The site on this RNase H from Popillia japonica posed a problem of mixed chemistry. Aromatic and aliphatic side chains lay close to acidic and basic ones, across helices, strands and loops, so an antibody had to cover nonpolar surface while finding partners for the polar groups beside it. All structures and effects described here came from computational predictions of the interface, and none was measured.

Target sequence: MHIFTDGAKCDSGSGCAIVIPQMEYSCSYALPAESSVFTAEATAIKKALEYILHIDVDKFCIFTDCKSVLMNLENYGYKSSPLIGEILILDYYLKQRRKLVHYIWVKGHSQISGNEAADSLAKAASCETI

Starting antibody Fv: VH: QVQLQESGAEVMKPGASVKISCKATGYTITDYNLEWVKQRPGHGLEWIGEILPHNGNTYYNEKFKGKATFTADTSSNTAYMQLSSLTSEDSAVYYCARIGNKRDYWGQGTTLTVSS VL: DIELTQSPATLSVTPGDSVSLSCRASQSGDLLFHWYQQKSHESPRLLIKYATRRMSGIPSRFSGSGSGTDFTLSINSVETEDFGMYFCQQPEGLQYTFGGGTKLEIK

The predicted pose of the binder on its target:
Amino acid sequence: MHIFTDGAKCDSGSGCAIVIPQMEYSCSYALPAESSVFTAEATAIKKALEYILHIDVDKFCIFTDCKSVLMNLENYGYKSSPLIGEILILDYYLKQRRKLVHYIWVKGHSQISGNEAADSLAKAASCETI
Amino acid sequence: QVQLQESGAEVMKPGASVKISCKATGYTITDYNLEWVKQRPGHGLEWIGEILPHNGNTYYNEKFKGKATFTADTSSNTAYMQLSSLTSEDSAVYYCARIGNKRDYWGQGTTLTVSS
Amino acid sequence: DIELTQSPATLSVTPGDSVSLSCRASQSGDLLFHWYQQKSHESPRLLIKYATRRMSGIPSRFSGSGSGTDFTLSINSVETEDFGMYFCQQPEGLQYTFGGGTKLEIK
Repeated sequence: MHIFTDGAKCDSGSGCAIVIPQMEYSCSYALPAESSVFTAEATAIKKALEYILHIDVDKFCIFTDCKSVLMNLENYGYKSSPLIGEILILDYYLKQRRKLVHYIWVKGHSQISGNEAADSLAKAASCETI
Repeated sequence: QVQLQESGAEVMKPGASVKISCKATGYTITDYNLEWVKQRPGHGLEWIGEILPHNGNTYYNEKFKGKATFTADTSSNTAYMQLSSLTSEDSAVYYCARIGNKRDYWGQGTTLTVSS
Repeated sequence: DIELTQSPATLSVTPGDSVSLSCRASQSGDLLFHWYQQKSHESPRLLIKYATRRMSGIPSRFSGSGSGTDFTLSINSVETEDFGMYFCQQPEGLQYTFGGGTKLEIK
């Protein structure tokens, strides 16, 4: 199952989004204005894993255009963001349930419809009032 | 044919412990997760938790931590739930269930009565 | 904690009527809403998974809809076998919460 994630930041806020084309599902979240792009992107991935816990499918691909988050997942240490640790804990719980998640980097603005949809939703969420 | 057969009704005194069994036939319990559900009259359904029999991992609703304990015996293809320190609030029907993407299978329910 | 509020608590209808049962969540679960049926003296049965997907063997007169925090189970042309309790369910973390239920009864 394919899941596209994205995070965005504007002057007034931050946001993230998830798109699951095979379920005709998308959602977005407004984040605190001080949230970095890295935090927004990582939050999108965490939210995707939380959905995966409850989707009755064994194999998933999470697509992100944030290479920095993926590199931090591979090189986790105690200097890493707590958010990266939370993602790794969720990934471990999924493995215990016989679920495998592949994290795939995609080039931003690559005309992949799921990634473009996630980008648009994340930008809209980042510009929401309050 | 997949079937889940629970143990029979129980009448227990407060403070006791009880062990409810759920015997699976038609499949091997290590192939699927098993869930437990409580139903009291007037309170609807409550999810107690689940067991992953292939590795023995258990996950509980916070309300039932310390109350319920799940185990599985792969040689008898049977899952168990133990309820400890019984009170009248534990009087309910208890179901085991295997809930999948295409079909769900439920035990027939075990009625527990806790009376002084 | 997630709370699921089902309404109405009881719905009295005549066979052949079409009905809608409501479930409102305190937090958005969107896709992750499920509907169960329980007839008198029977075990629960999963009707609809992921808000809209009927389980195998569920008649087409049952349909689910909704998004965000508001979800609906619709039964088109109720049959005598449909009377009983209906529960919605939503996950939170590694846990699940059921609604209080709606009783569908004969008028």

Antibody residues carry H: for the heavy chain or L: for the light, and target residues have no prefix. Numbering is sequential along each chain. Each trial was compared with the current lead, initially the starting design.

## Trial 1 in CDR-L2

L:Y50V replaced a tyrosine that packed against M23 and I55 and hydrogen-bonded to the backbone of D56. The variant ranked far worse, and no reliable binding pose emerged. Valine has neither the ring's reach nor its hydroxyl, so it probably failed at both jobs.

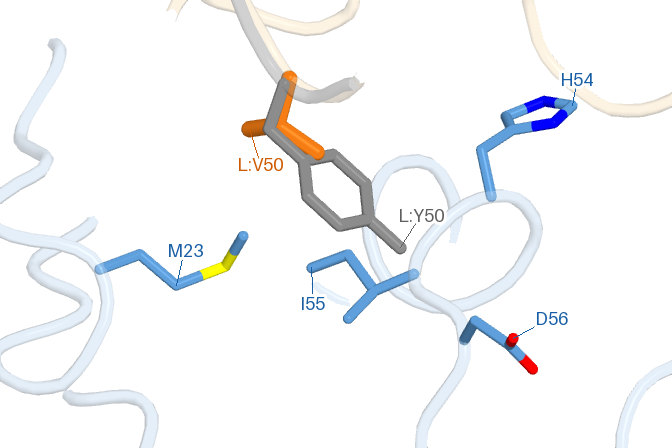
L:Y50V, laid onto the earlier design's pose, is shown near M23, H54, I55 and D56, with the old side chain gray, the new one orange and target residues blue. The close-ups each come from a single predicted structure, whose polar contacts are dashed; the description keeps to bonds found in a majority of the models.

## Trial 2 in CDR-H1 and CDR-L1

H:T30Y+L:D30H changed a threonine whose backbone hydrogen-bonded to R98 and an aspartate that packed against and hydrogen-bonded to Y25. Predicted affinity fell. The tyrosine rested on R98 and the histidine on Y51, but both hydrogen bonds disappeared, and L:L31 left M23. The new packing apparently did not repay those losses, though neither edit could be blamed individually.

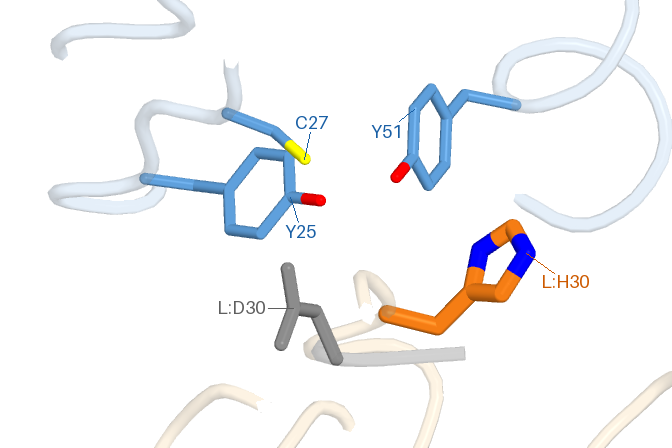
L:D30H is shown with Y25, C27 and Y51.

## Trial 3 in CDR-L1

L:D30F+L:L31N replaced the same aspartate at Y25, along with a leucine that lay against M23 and Y25. The pair was predicted to boost binding and became the current lead.

The phenylalanine packed against Y25, C27, K47, E50 and Y51, while the asparagine stayed on Y25 and hydrogen-bonded to Y51. L:Y96 lost its packing on H54. A nonpolar ring plausibly suited this patch between strand and helix better than a carboxylate, especially near acidic E50, but the two edits shared the credit.

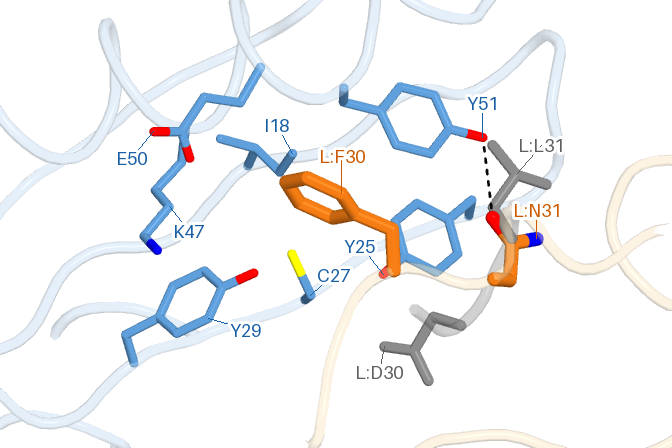
L:D30F+L:L31N is shown with I18, Y25, C27, Y29, K47, E50 and Y51.

## Trial 4 in CDR-L1

L:G29L+L:F30R altered a glycine that only grazed Y25 and the phenylalanine spanning that patch. This design ranked much worse, and its placement on the target was uncertain. Arginine may have put charge where a ring fitted better, or leucine may have distorted the loop.

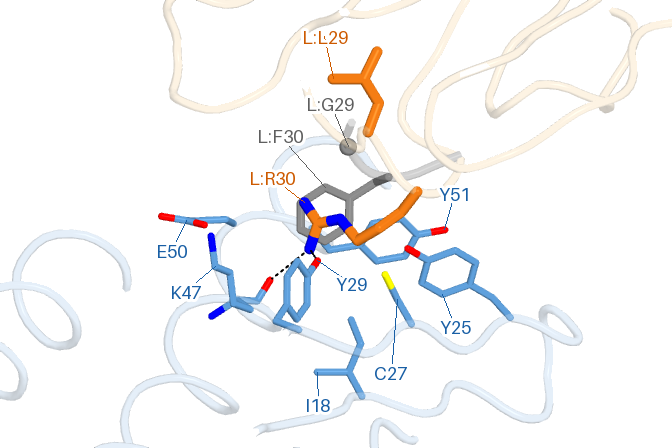
L:G29L+L:F30R is shown with I18, Y25, C27, Y29, K47, E50 and Y51.

## Trial 5 in CDR-H2

H:H54D replaced a histidine that hydrogen-bonded to the Q96 backbone and leaned on R98. The edit was predicted to diminish binding. Aspartate formed a salt bridge with R98, and H:N57 gained a bond to the Q96 backbone. However, the histidine's bond vanished, as did those from H:T30 to R98 and from H:N55 to Q96. An exposed ion pair seemed a poor exchange for that network.

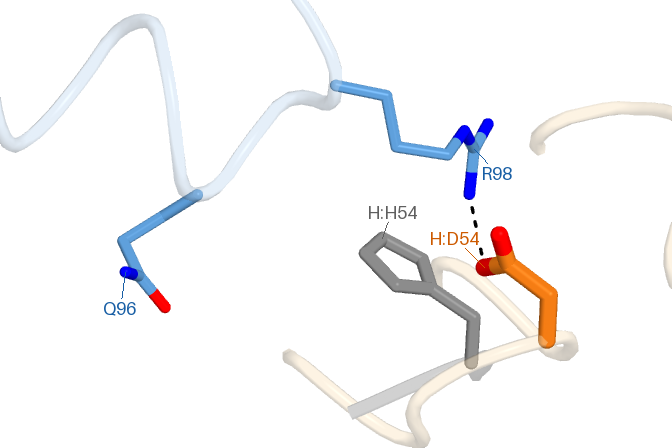
H:H54D is shown with Q96 and R98.

## Trial 6 in CDR-L3

L:P91L+L:G93D changed two residues that met the target's H54, the proline through packing and the glycine through a backbone hydrogen bond. Predicted affinity fell sharply, and no dependable complex was obtained. Proline and glycine both strongly influence backbone shape, so the loop may have shifted away from H54.

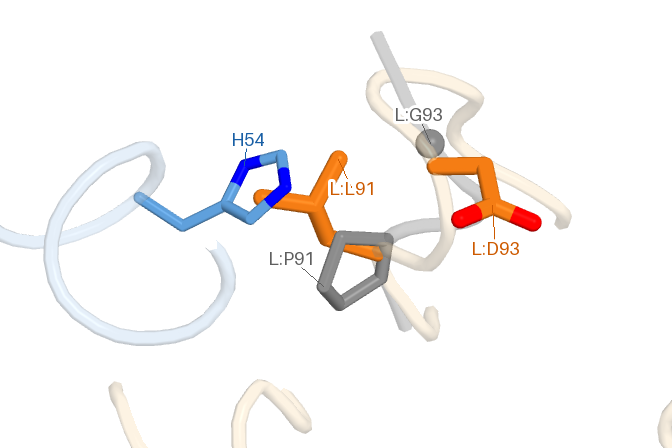
L:P91L+L:G93D, laid onto the earlier design's pose, is shown with H54.

## Trial 7 in CDR-H2

H:L52K replaced a leucine packed against R97. It ranked far worse, without a trustworthy pose. Leucine can cover the hydrocarbon part of an arginine, whereas lysine probably brought an unwelcome positive charge close to R97 and R98.

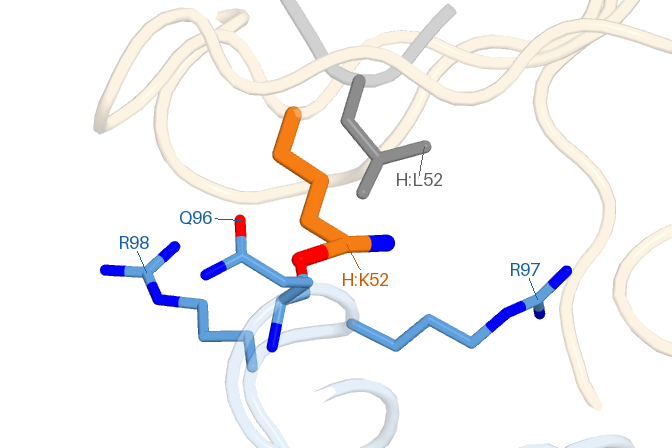
H:L52K is shown with Q96, R97 and R98.

## Trial 8 in CDR-L3

L:G93L added a side chain to the glycine whose backbone bonded to H54. It was predicted to diminish binding greatly, and the antibody could not be placed with confidence. The added bulk may have been hard to accommodate in this particular design, but there were no reliable contacts to establish the cause.

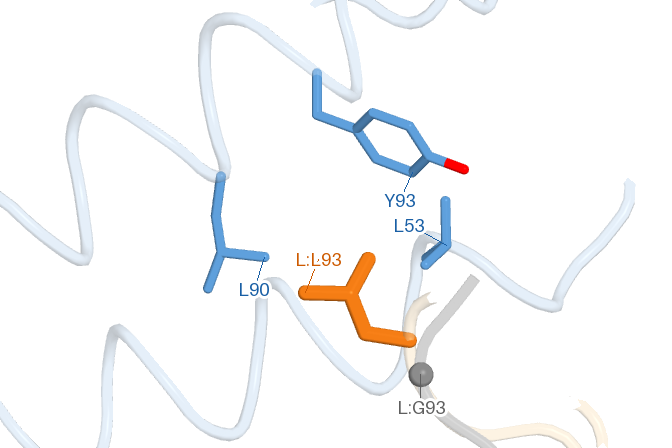
L:G93L is shown with L53, L90 and Y93.

## Trial 9 in CDR-H2 and CDR-L1

H:L52D+L:F30W replaced the leucine on R97 and the phenylalanine on the Y25 and Y51 patch. Predicted affinity fell steeply.

Aspartate paired with R98 instead of covering R97, and H:H54 and H:N55 each lost a hydrogen bond at Q96. Tryptophan kept most of the ring contacts, left K47 and hydrogen-bonded to Y29, while L:K49 gained a salt bridge to D56. Taken with trial 7, this suggested that H:L52 was best left nonpolar, although tryptophan may also have contributed.

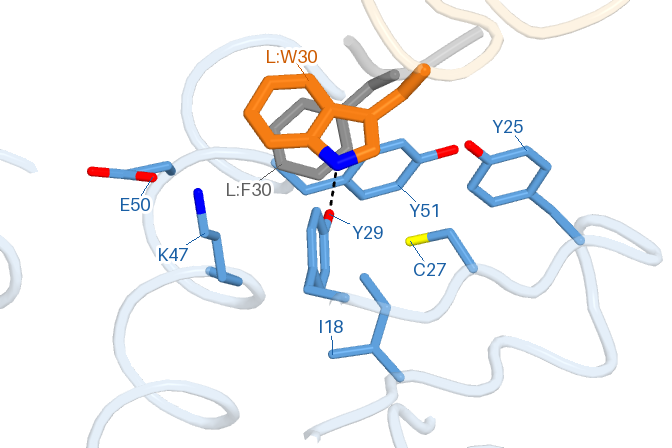
L:F30W is shown with I18, Y25, C27, Y29, K47, E50 and Y51.

## Trial 10 in the light-chain framework

L:K49T shortened a lysine that, in the current lead, only brushed D56. The ranking was essentially unchanged, and the edit was not kept. Threonine made no lasting contact, and H:N101 and L:Y50 lost their hydrogen bonds to D56. New contacts from H:L52 to Q96, L:R53 to the M23 backbone and L:Y96 to H54 may have compensated.

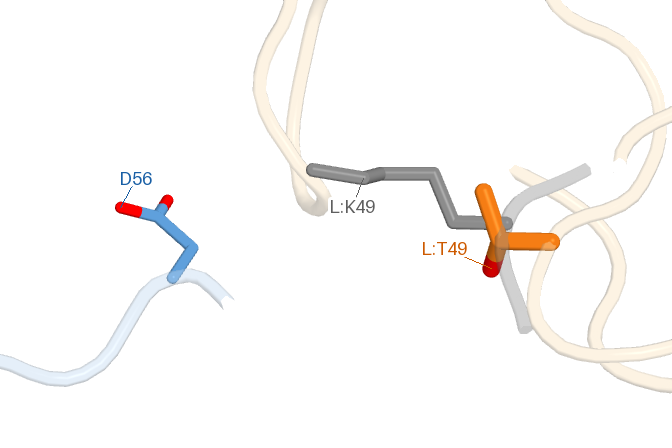
L:K49T is shown with D56.

## Trial 11 in CDR-L1 and CDR-L3

L:F30G+L:G93L removed the ring lying against Y25 and Y51 and enlarged the glycine bonded to H54. The combination ranked far worse and gave no credible pose. Losing the ring presumably uncovered the patch, but L:G93L alone had already caused a large fall, so the ring's contribution could not be read from this result.

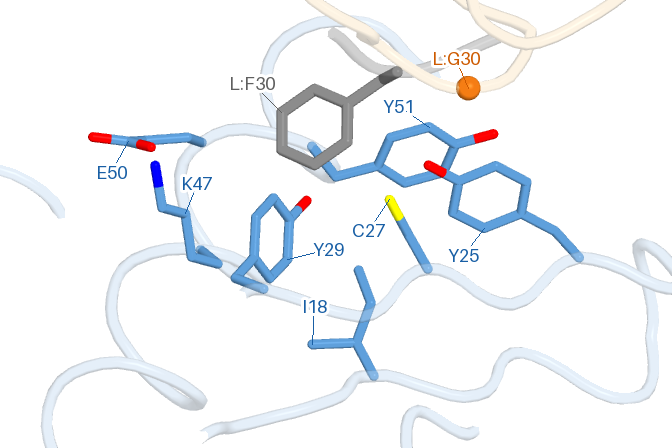
L:F30G is shown with I18, Y25, C27, Y29, K47, E50 and Y51.

## Trial 12 in CDR-L3

L:E92H replaced a glutamate that had no persistent contact with the target. Predicted affinity rose, and this variant became the current lead. Histidine made no stable contact either, so direct interactions did not explain the gain. Removing a negative charge may have altered the loop's shape or its electrostatic surroundings.

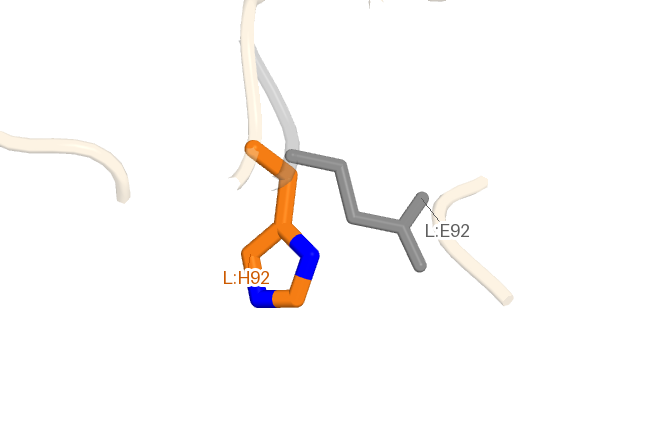
L:E92H is shown, with no target residue close enough to be drawn.

## Trial 13 in CDR-H2 and CDR-L3

H:H54T+L:L94Q changed the histidine at Q96 and R98 and a leucine packed against L53 and Y93. The edits were predicted to diminish binding severely, and the pose was unresolved. Threonine probably lacked the histidine's reach, and glutamine brought a polar amide to a hydrophobic contact. Either could have been responsible.

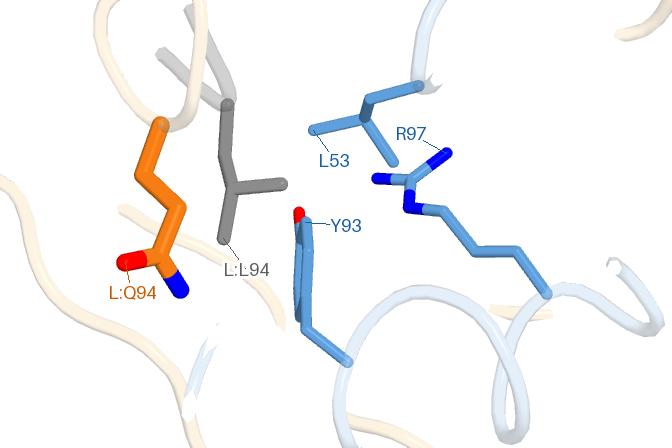
L:L94Q is shown with L53, Y93 and R97.

## Trial 14 in CDR-H3 and CDR-L3

H:G100R+L:G93L replaced two glycines, the first at the fringe of D56 and the second bonded through its backbone to H54. The design ranked better and became the current lead.

Leucine kept the backbone bond and packed against E50, and L:Y96 regained its packing on H54. Arginine still only skimmed D56, though its charge may have suited that acidic neighbor. Unlike in trials 8 and 11, the leucine was accompanied by L:E92H and H:G100R. Its effect therefore appeared to depend on one or both, in a way the contacts did not reveal.

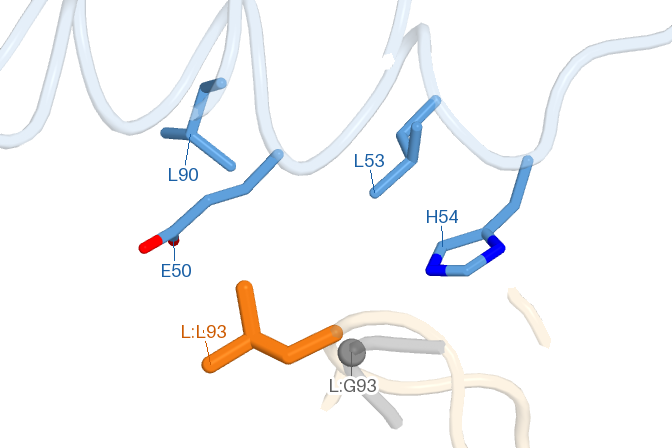
L:G93L is shown with E50, L53, H54 and L90.

## Trial 15 in CDR-H3

H:I99L+H:K102R made conservative changes to two residues without regular target contacts. Predicted affinity held about level, and the current lead stayed. The new arginine packed against D56, while the leucine made no sustained contact. H:R100 gained a hydrogen bond to H54, and L:L93 moved from E50 to Y93. H:N101 lost its bond to D56 and L:Y96 its packing on H54, so gains and losses apparently balanced.

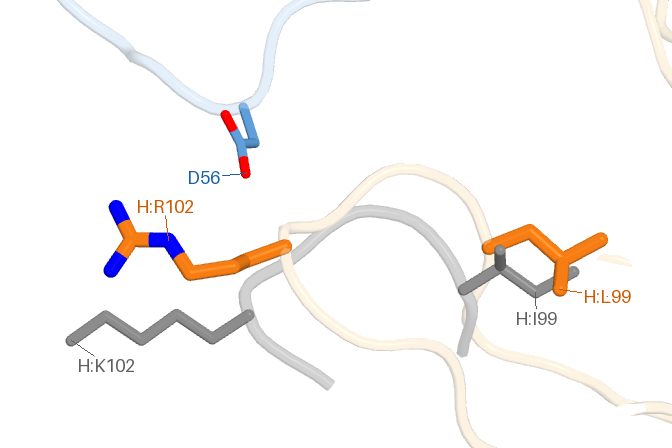
H:I99L+H:K102R is shown with D56.

## Trial 16 in CDR-H3 and CDR-L1

H:K102R+L:F33L also changed two residues with no consistent hold on the target. The variant ranked about the same and was not carried forward. Arginine formed a salt bridge with D56, while the leucine remained out of steady contact. H:N101 again lost its bond to D56, L:F30 left I18 and L:L93 left E50. The ion pair seemed to replace existing interactions without adding to them.

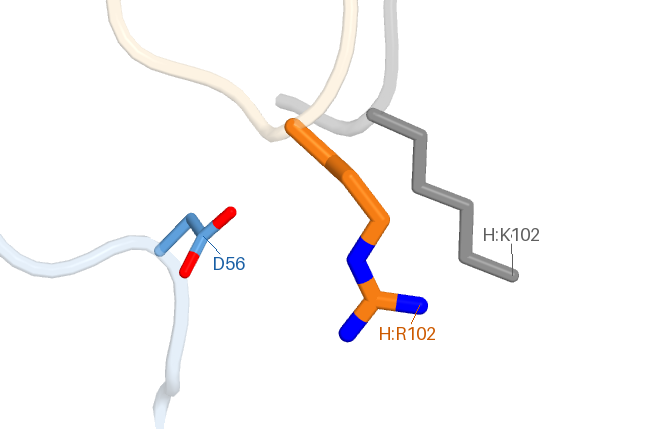
H:K102R is shown with D56.

## What the predictions favored

The best design came from trial 14. It carried H:G100R+L:D30F+L:L31N+L:E92H+L:G93L and ranked far better than the start, with a confidently modelled interface.

Final antibody Fv: VH: QVQLQESGAEVMKPGASVKISCKATGYTITDYNLEWVKQRPGHGLEWIGEILPHNGNTYYNEKFKGKATFTADTSSNTAYMQLSSLTSEDSAVYYCARIRNKRDYWGQGTTLTVSS VL: DIELTQSPATLSVTPGDSVSLSCRASQSGFNLFHWYQQKSHESPRLLIKYATRRMSGIPSRFSGSGSGTDFTLSINSVETEDFGMYFCQQPHLLQYTFGGGTKLEIK

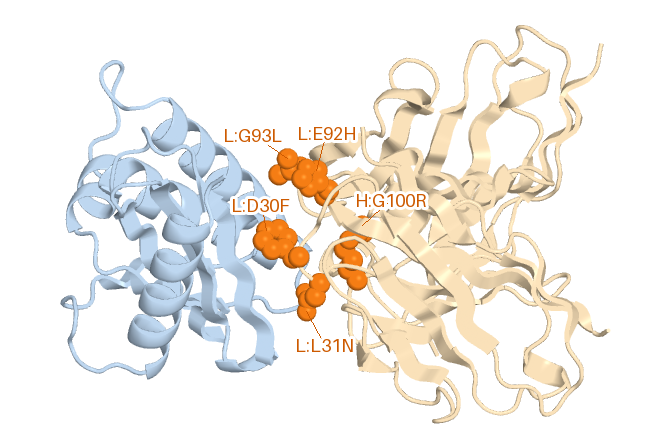
The whole final complex is shown with the target pale blue, the binder pale orange and the side chains that differ from the start as orange spheres.

In the light chain, the predictions favored a nonpolar ring at L:F30, covering I18, Y25, C27 and the adjoining helix, paired with an amide at L:N31 that bonded to Y51. They favored keeping L:Y50, which combined packing on M23 and I55 with a bond to the D56 backbone. L:L32, L:P91, L:Y96 and the backbone of L:L93 surrounded H54, and hydrophobic L:L94 covered L53 and Y93, although these roles were not tested separately. Leucine at L:93 was favored only in the company of L:H92 and H:R100.

In the heavy chain, the predictions favored nonpolar H:L52 against R97, whose charge was already met by H:E50, and hydrogen-bonding side chains at H:H54, H:N55 and H:N57 around Q96.

The changes to avoid were shrinking L:Y50, placing charge at H:L52 and trading the Q96 network for an ion pair. Designs with new salt bridges to R98 or D56 never ranked better, and each gave up hydrogen bonds nearby. The modelled site favored broader nonpolar coverage that left those networks intact.